The binder, a nanobody, covered a surface of the ribonuclease P protein component from Clostridium novyi where β-strands meet helices and loops. This surface is rich in lysine and arginine, with aromatic and small polar side chains between them. Nothing here was measured: every structure and every effect on binding was predicted.

Target sequence: MKKNERIRKNIEFRRVYRRGKSYSNSLLVLYVFKNNNNVDTSRVGISVSKKVGNSVVRSRVKRLISESYRLNCSNIKEKYDLVFVARNKSKDKTYKEIEGSVTNLLKRAGLYN

Starting binder sequence: EVQLQASGGGLVQPGGSLRLSCAASGISLSDYESSWYRQAPGKQREVVATIYIDGLTSYQDSVEGRFTISRDMAKNTVYLQMNSLKPEDTAVYFCNAEALFDADEDYWGQGTQVTVSS

Co-folded model of the target and the binder:
Amino acid sequence: MKKNERIRKNIEFRRVYRRGKSYSNSLLVLYVFKNNNNVDTSRVGISVSKKVGNSVVRSRVKRLISESYRLNCSNIKEKYDLVFVARNKSKDKTYKEIEGSVTNLLKRAGLYN
Amino acid sequence: EVQLQASGGGLVQPGGSLRLSCAASGISLSDYESSWYRQAPGKQREVVATIYIDGLTSYQDSVEGRFTISRDMAKNTVYLQMNSLKPEDTAVYFCNAEALFDADEDYWGQGTQVTVSS
């Protein structure tokens, strides 16, 4: 995922979860905020709590979410900030299970063109 | 300075109830994911209940239906209502607040002992 398509600053994460809408399933929560300042793109932040596991487990879960979005975002609406938050049950899941959770939330949020 | 002050523990009989409180200062809990953990003697600390920033809740299977996590934003306090207590709930309970944007930014309260015995 390109650096300009990633949310990295805490103030930007806070804006999304404070002002955006949330959607959830058993594995993930997705916060969605319209950000008209984005130029021809949408941005993604990923948060994985210590409750999910140690640093190795958290890095794996974060990578699975990132790859799921990257491979399923070609038809996503522009000018959004998205924050995915891993729930505890995500720690033991396969790529396909995480991918299903990501695409489910993107669809429910109405983010596909 | 950030402080989480946990209270409300005690000795109760099986089937009894307790309400734990965790008052925060130095942060607003509306920006944090709040949890209650417990640690029984000789066991690893485990999460029992979480309230997410948007108000969704999650519970360990063994306590679901008996415990309720909640918060009062006016008092900047998170609670754990524990009903139908069992001896296996005996543990030191800790509250925790974790930043959404940085899992390494978290804060812990001191433990409060809950003892369930006949």

Numbering runs sequentially along each chain and follows no antibody scheme. Each trial applied its swaps to the best design so far.

Trial 1 made S35W in the binder's CDR1, where Ser35 had packed against target Lys51 and hydrogen-bonded to it. The swap was predicted to destabilize the complex greatly. No reliable binding mode emerged, perhaps because an indole could not fit where the small hydroxyl had met the lysine.

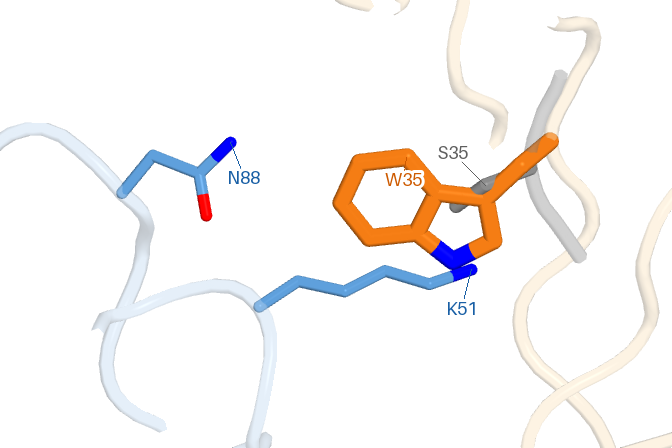
S35W beside target Lys51 and Asn88, with the old side chain gray, the new one orange and target residues blue. These views use one predicted model apiece and draw its polar contacts as dashes; the text follows the consensus of the predictions, so the two can differ.

Trial 2 made D54P in CDR2, where Asp54 had rested against target Tyr31. The swap seemed to help predicted binding and was kept. Pro54 still met that ring, and binder Tyr52 gained a hydrogen bond to target Asn88. In this setting, proline may have helped to position the loop.

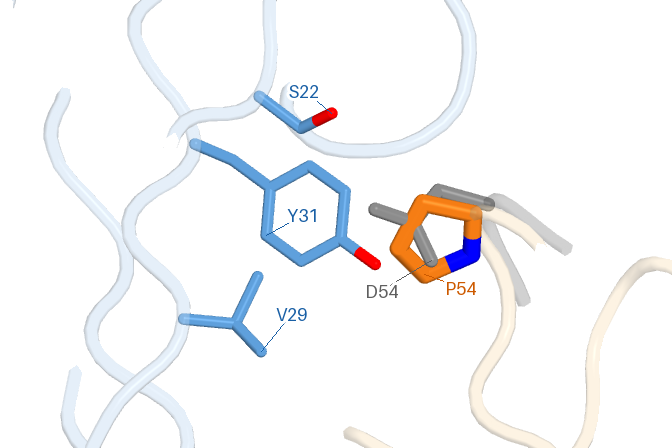
D54P with target Ser22, Val29 and Tyr31.

Trial 3 made S58D in CDR2, where Ser58 had only grazed target Asn88. Predicted affinity rose sharply, and the swap was carried forward. Asp58 formed a salt bridge with target Arg87, so the gain probably came from giving a nearly idle position a complementary charge.

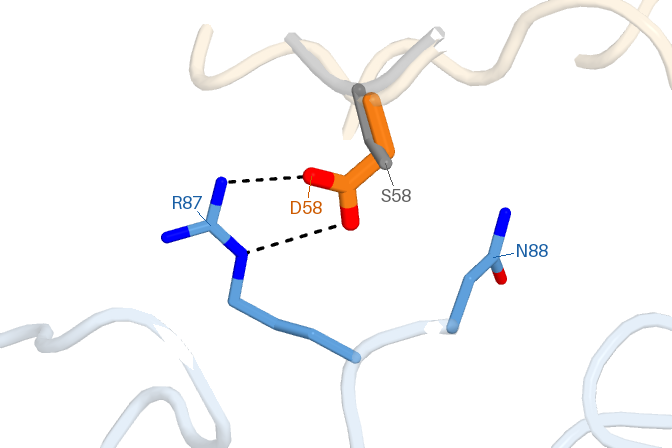
S58D with target Arg87 and Asn88.

Trial 4 made I53P in CDR2, where Ile53 had lain against target Tyr17. The new sequence was predicted to bind more loosely. Pro53 merely brushed target Tyr31, and the lost hydrophobic cover on Tyr17 likely outweighed contacts gained elsewhere.

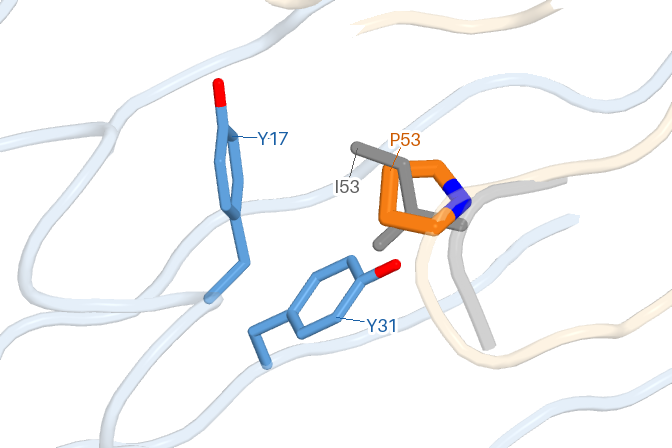
I53P with target Tyr17 and Tyr31.

Trial 5 made D31T in CDR1. Asp31 had packed against and hydrogen-bonded to target Tyr17, and formed a salt bridge with Arg18. Computed binding was looser than for the best design so far. Thr31 only skimmed target Arg14, and binder Asp104 lost its salt bridge to target Lys50. The missing charge pairs plausibly explained the decline.

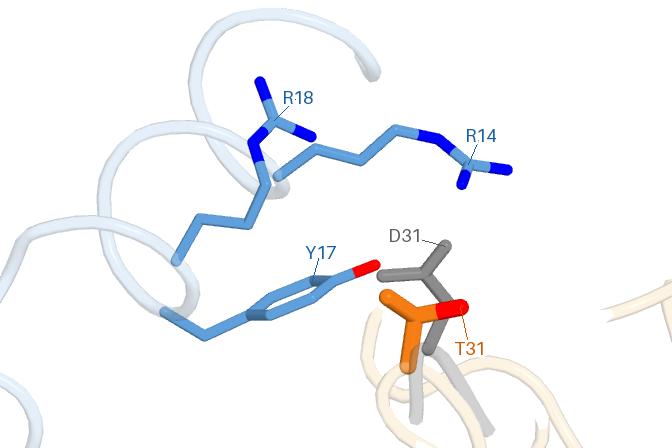
D31T with target Arg14, Tyr17 and Arg18.

Trial 6 combined D31Y/E33S/Y52W/F101M. Asp31 had held target Tyr17 and Arg18, and Glu33 had paired with target Lys51. Tyr52 had engaged target Arg87 and Asn88, while Phe101 in CDR3 had covered target Arg8, Lys9, Asn10 and Phe13. The resulting binder was predicted to grip less firmly. On the target, Tyr31's new partners were Arg14 and Arg18, Ser33's was Lys51, and Trp52's were Ser49, Val85 and Arg87, while Met101 kept Asn10 and Phe13. Trading salt bridges for packing and a hydrogen bond may have been costly, though no single swap could be blamed.

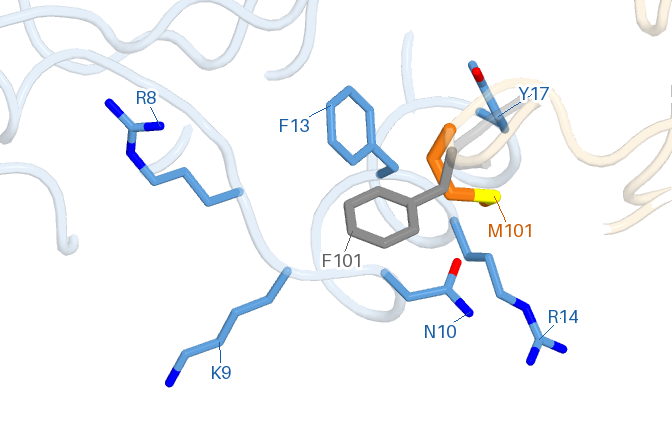
F101M with target Arg8, Lys9, Asn10 and Phe13.

Trial 7 made F101I, replacing the ring that had spanned target Arg8, Lys9, Asn10 and Phe13. The predicted stability of the complex was about unchanged, and the swap was not kept. Ile101 retained all but Lys9, suggesting that a smaller hydrophobic group could serve. At target Lys50, binder Ala103 exchanged packing for a backbone hydrogen bond, and binder Asp104 lost its salt bridge.

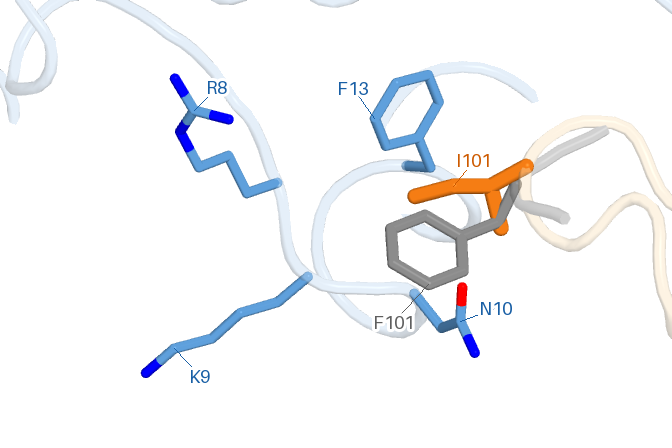
F101I with target Arg8, Lys9, Asn10 and Phe13.

Trial 8 made D31Y alone, replacing the aspartate that had bonded to target Tyr17 and Arg18. The swap appeared to hurt predicted binding. The new tyrosine lay against both and hydrogen-bonded to Tyr17 through its backbone, but this apparently did not make up for the salt bridge.

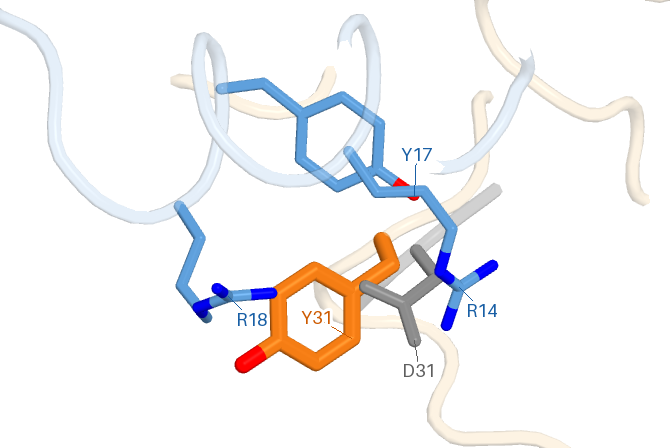
D31Y with target Arg14, Tyr17 and Arg18.

Trial 9 made Y52T in CDR2, where Tyr52 had leaned on target Arg87 and hydrogen-bonded to the side chain and backbone of Asn88. Predicted affinity fell. Thr52 made no lasting contact, probably being too short, and a new hydrogen bond from binder Thr50 to target Asn88 did not compensate.

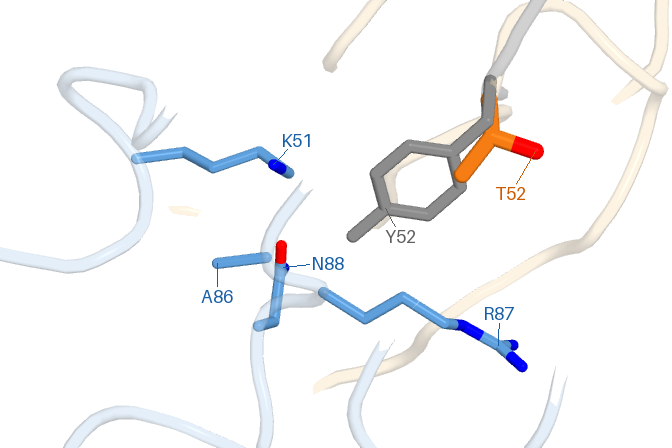
Y52T with target Lys51, Arg87 and Asn88.

Trial 10 combined Y52V/I53L/P54R/F101M. Tyr52 had touched target Arg87 and Asn88, Ile53 target Tyr17, Pro54 target Ser22 and Tyr31, and Phe101 the patch around target Asn10. This sequence bound more loosely in the prediction. Leu53 kept Tyr17 and made a backbone hydrogen bond to target Tyr31, and Arg54 reached target Tyr17 and the Gly20 backbone. Val52 scarcely reached the surface, however, and Met101 held only target Phe13, so lost packing may have dominated.

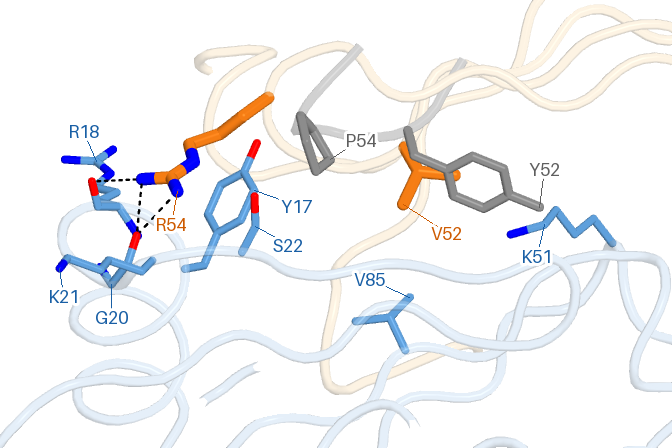
P54R and Y52V with target Tyr17, Gly20, Ser22 and Val85.

Trial 11 combined D31T/P54D/E98N/F101I. Asp31 had engaged target Tyr17 and Arg18, Pro54 target Ser22 and Tyr31, Glu98 in CDR3 target Ser49 and Lys50, and Phe101 the patch around target Asn10. Binding was predicted to be tighter than for the best design so far, and all four swaps were kept. Thr31 made little contact, the restored Asp54 hydrogen-bonded to target Ser22, and Asn98 rested on target Ser49. Ile101 met target Asn10 and Phe13 and took over a backbone hydrogen bond to target Ser47 from binder Leu100. Binder Glu33 and Tyr37 gained hydrogen bonds to target Ser49 and the Lys51 backbone, respectively. Since D31T alone had been unfavorable and F101I neutral, the gain presumably arose from the other swaps or from the combination.

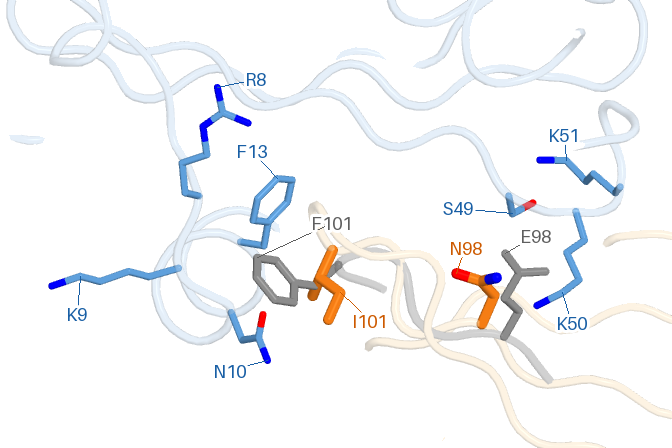
F101I and E98N with target Asn10, Phe13, Ser49 and Lys50.

Trial 12 combined T50Y/Y52D/I53T/L100G. Thr50 had touched target Lys51; Tyr52, target Lys51, Val85, Arg87 and Asn88; Ile53, target Tyr17 and Tyr31; and Leu100 in CDR3, target Tyr17, Ser47 and Val85. The resulting binder was predicted to grip far less firmly. It could not be placed with confidence, possibly because so much hydrophobic packing was removed at once.

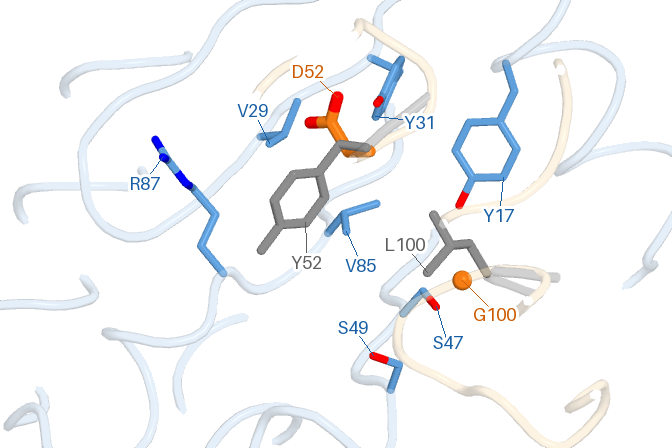
Y52D and L100G laid onto the earlier design's pose, with target Tyr17, Ser47, Val85 and Arg87.

Trial 13 made N98T, where Asn98 had rested on target Ser49. The swap was predicted to destabilize the complex. Thr98 kept that contact, so the local packing did not explain the result. Hydrogen bonds shifted elsewhere, with binder Tyr52 losing its link to target Asn88.

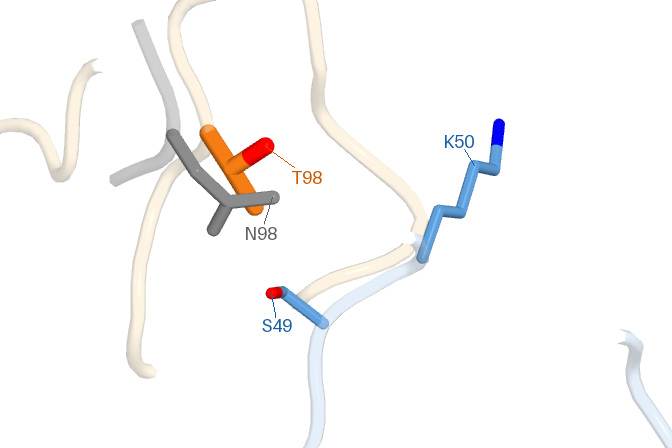
N98T with target Ser49 and Lys50.

Trial 14 combined Y32M/E33P/D58E/L100I. Tyr32 had grazed target Arg14, Glu33 had bonded to target Ser49 and Lys51, Asp58 had paired with target Arg87, and Leu100 had sat among target Tyr17, Ser47 and Val85. The swaps seemed to hurt predicted binding severely. No dependable arrangement was found. Proline removed a carboxylate and may have distorted CDR1, but its effect was not isolated.

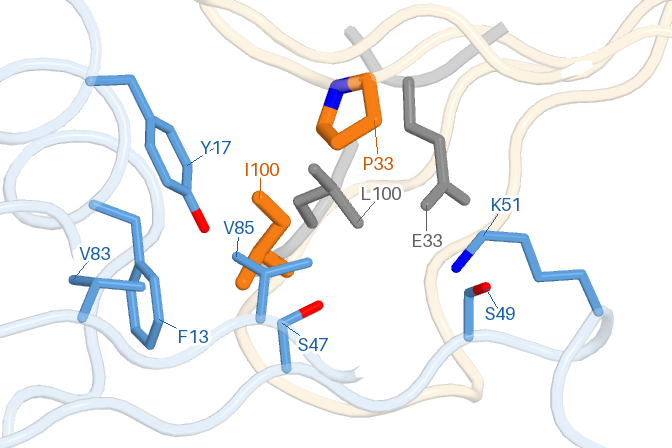
L100I and E33P with target Tyr17, Ser47, Ser49, Lys51 and Val85.

Trial 15 combined E33L/S34M/D54N/N98E. Glu33 had bonded to target Ser49 and Lys51, and Asp54 to target Ser22. Asn98 had touched target Ser49, whereas Ser34 had no stable partner. Predicted affinity dropped. Leu33 hardly reached Lys51, Met34 stayed unengaged, and Asn54 kept the Ser22 bond. Glu98 bonded to target Ser49, Lys50 and Lys51, which apparently did not offset the loss of hydrogen bonds from binder Glu33, Tyr37 and Tyr52.

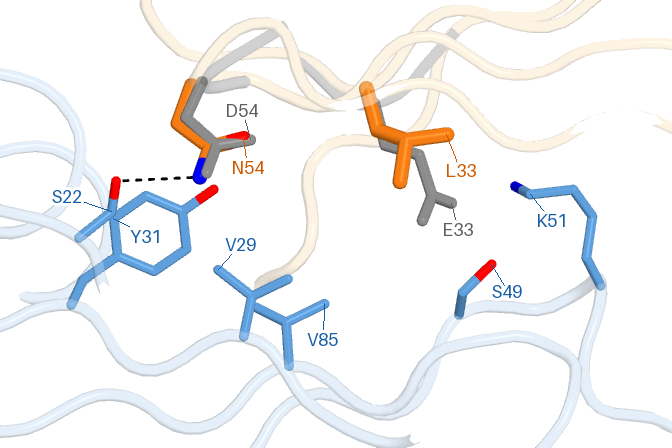
D54N and E33L with target Ser22, Tyr31, Ser49 and Lys51.

Trial 16 combined L56Q/N98V/L100I/D102F. Leu56 in CDR2 had touched target Arg87, Asn98 target Ser49, and Leu100 target Tyr17, Ser47 and Val85. Asp102 in CDR3 had formed salt bridges with target Arg6 and Lys62 and lain against Phe13. This sequence was predicted to bind much more loosely. Gln56 met target Ser24 and Arg87, but Val98 lost contact and Ile100 kept only Tyr17. Phe102 lay against target Asn10 and Phe13 without the salt bridges. Lost charge pairing and thinner packing probably both contributed.

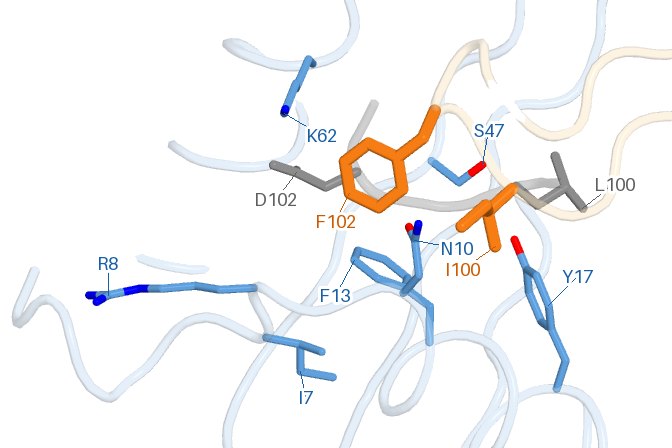
L100I and D102F with target Asn10, Phe13, Tyr17, Ser47 and Lys62.

Trial 17 made N98G, again at the residue resting on target Ser49. Modelled binding was looser than for the best design so far. Gly98 had no lasting contact, binder Tyr37 and Val47 lost interactions with target Lys51, and binder Tyr52 lost its bond to target Asn88. Asparagine may therefore have helped to seat the surrounding interface.

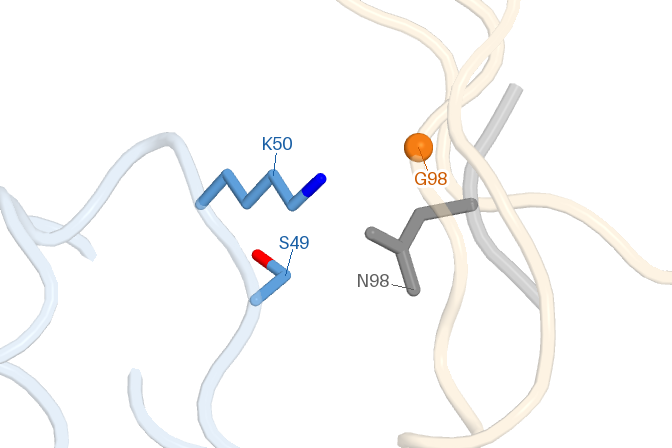
N98G with target Ser49 and Lys50.

The best design overall came from trial 11 and differed from the start by D31T/S58D/E98N/F101I, position 54 having returned to aspartate. It was predicted to bind far better than the start, with a confidently modelled interface.

Final binder sequence: EVQLQASGGGLVQPGGSLRLSCAASGISLSTYESSWYRQAPGKQREVVATIYIDGLTDYQDSVEGRFTISRDMAKNTVYLQMNSLKPEDTAVYFCNANALIDADEDYWGQGTQVTVSS

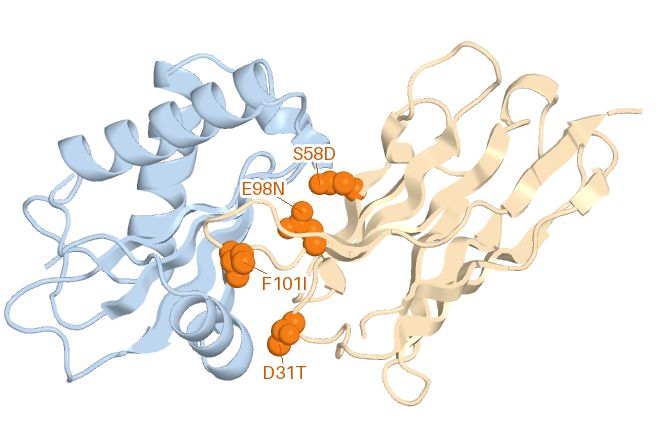
The final complex, with the target pale blue, the binder pale orange and side chains that differ from the start as orange spheres.

The predictions favored a binder that met this basic surface with well-placed carboxylates. Asp58 opposite target Arg87 gave the clearest single gain. It was accompanied by Glu33 at target Lys51, Asp102 at target Arg6 and Lys62, Asp104 at target Lys50 and Arg58, and Asp106 at target Lys50. Between these charges, the favored binder had Tyr52 to pack and hydrogen-bond at target Arg87 and Asn88, aliphatic Ile53 and Leu100 against target Tyr17, and isoleucine or phenylalanine at position 101 against target Phe13. In the final setting, Asn98 was preferred to threonine or glycine.

The predictions disfavored tryptophan at binder position 35, proline at 53, a short side chain at 52, and combinations that removed Glu33, Leu100 or Asp102. Replacing binder Asp31 was unfavorable alone yet accommodated in one combination, so each preference is best judged alongside the rest of the sequence.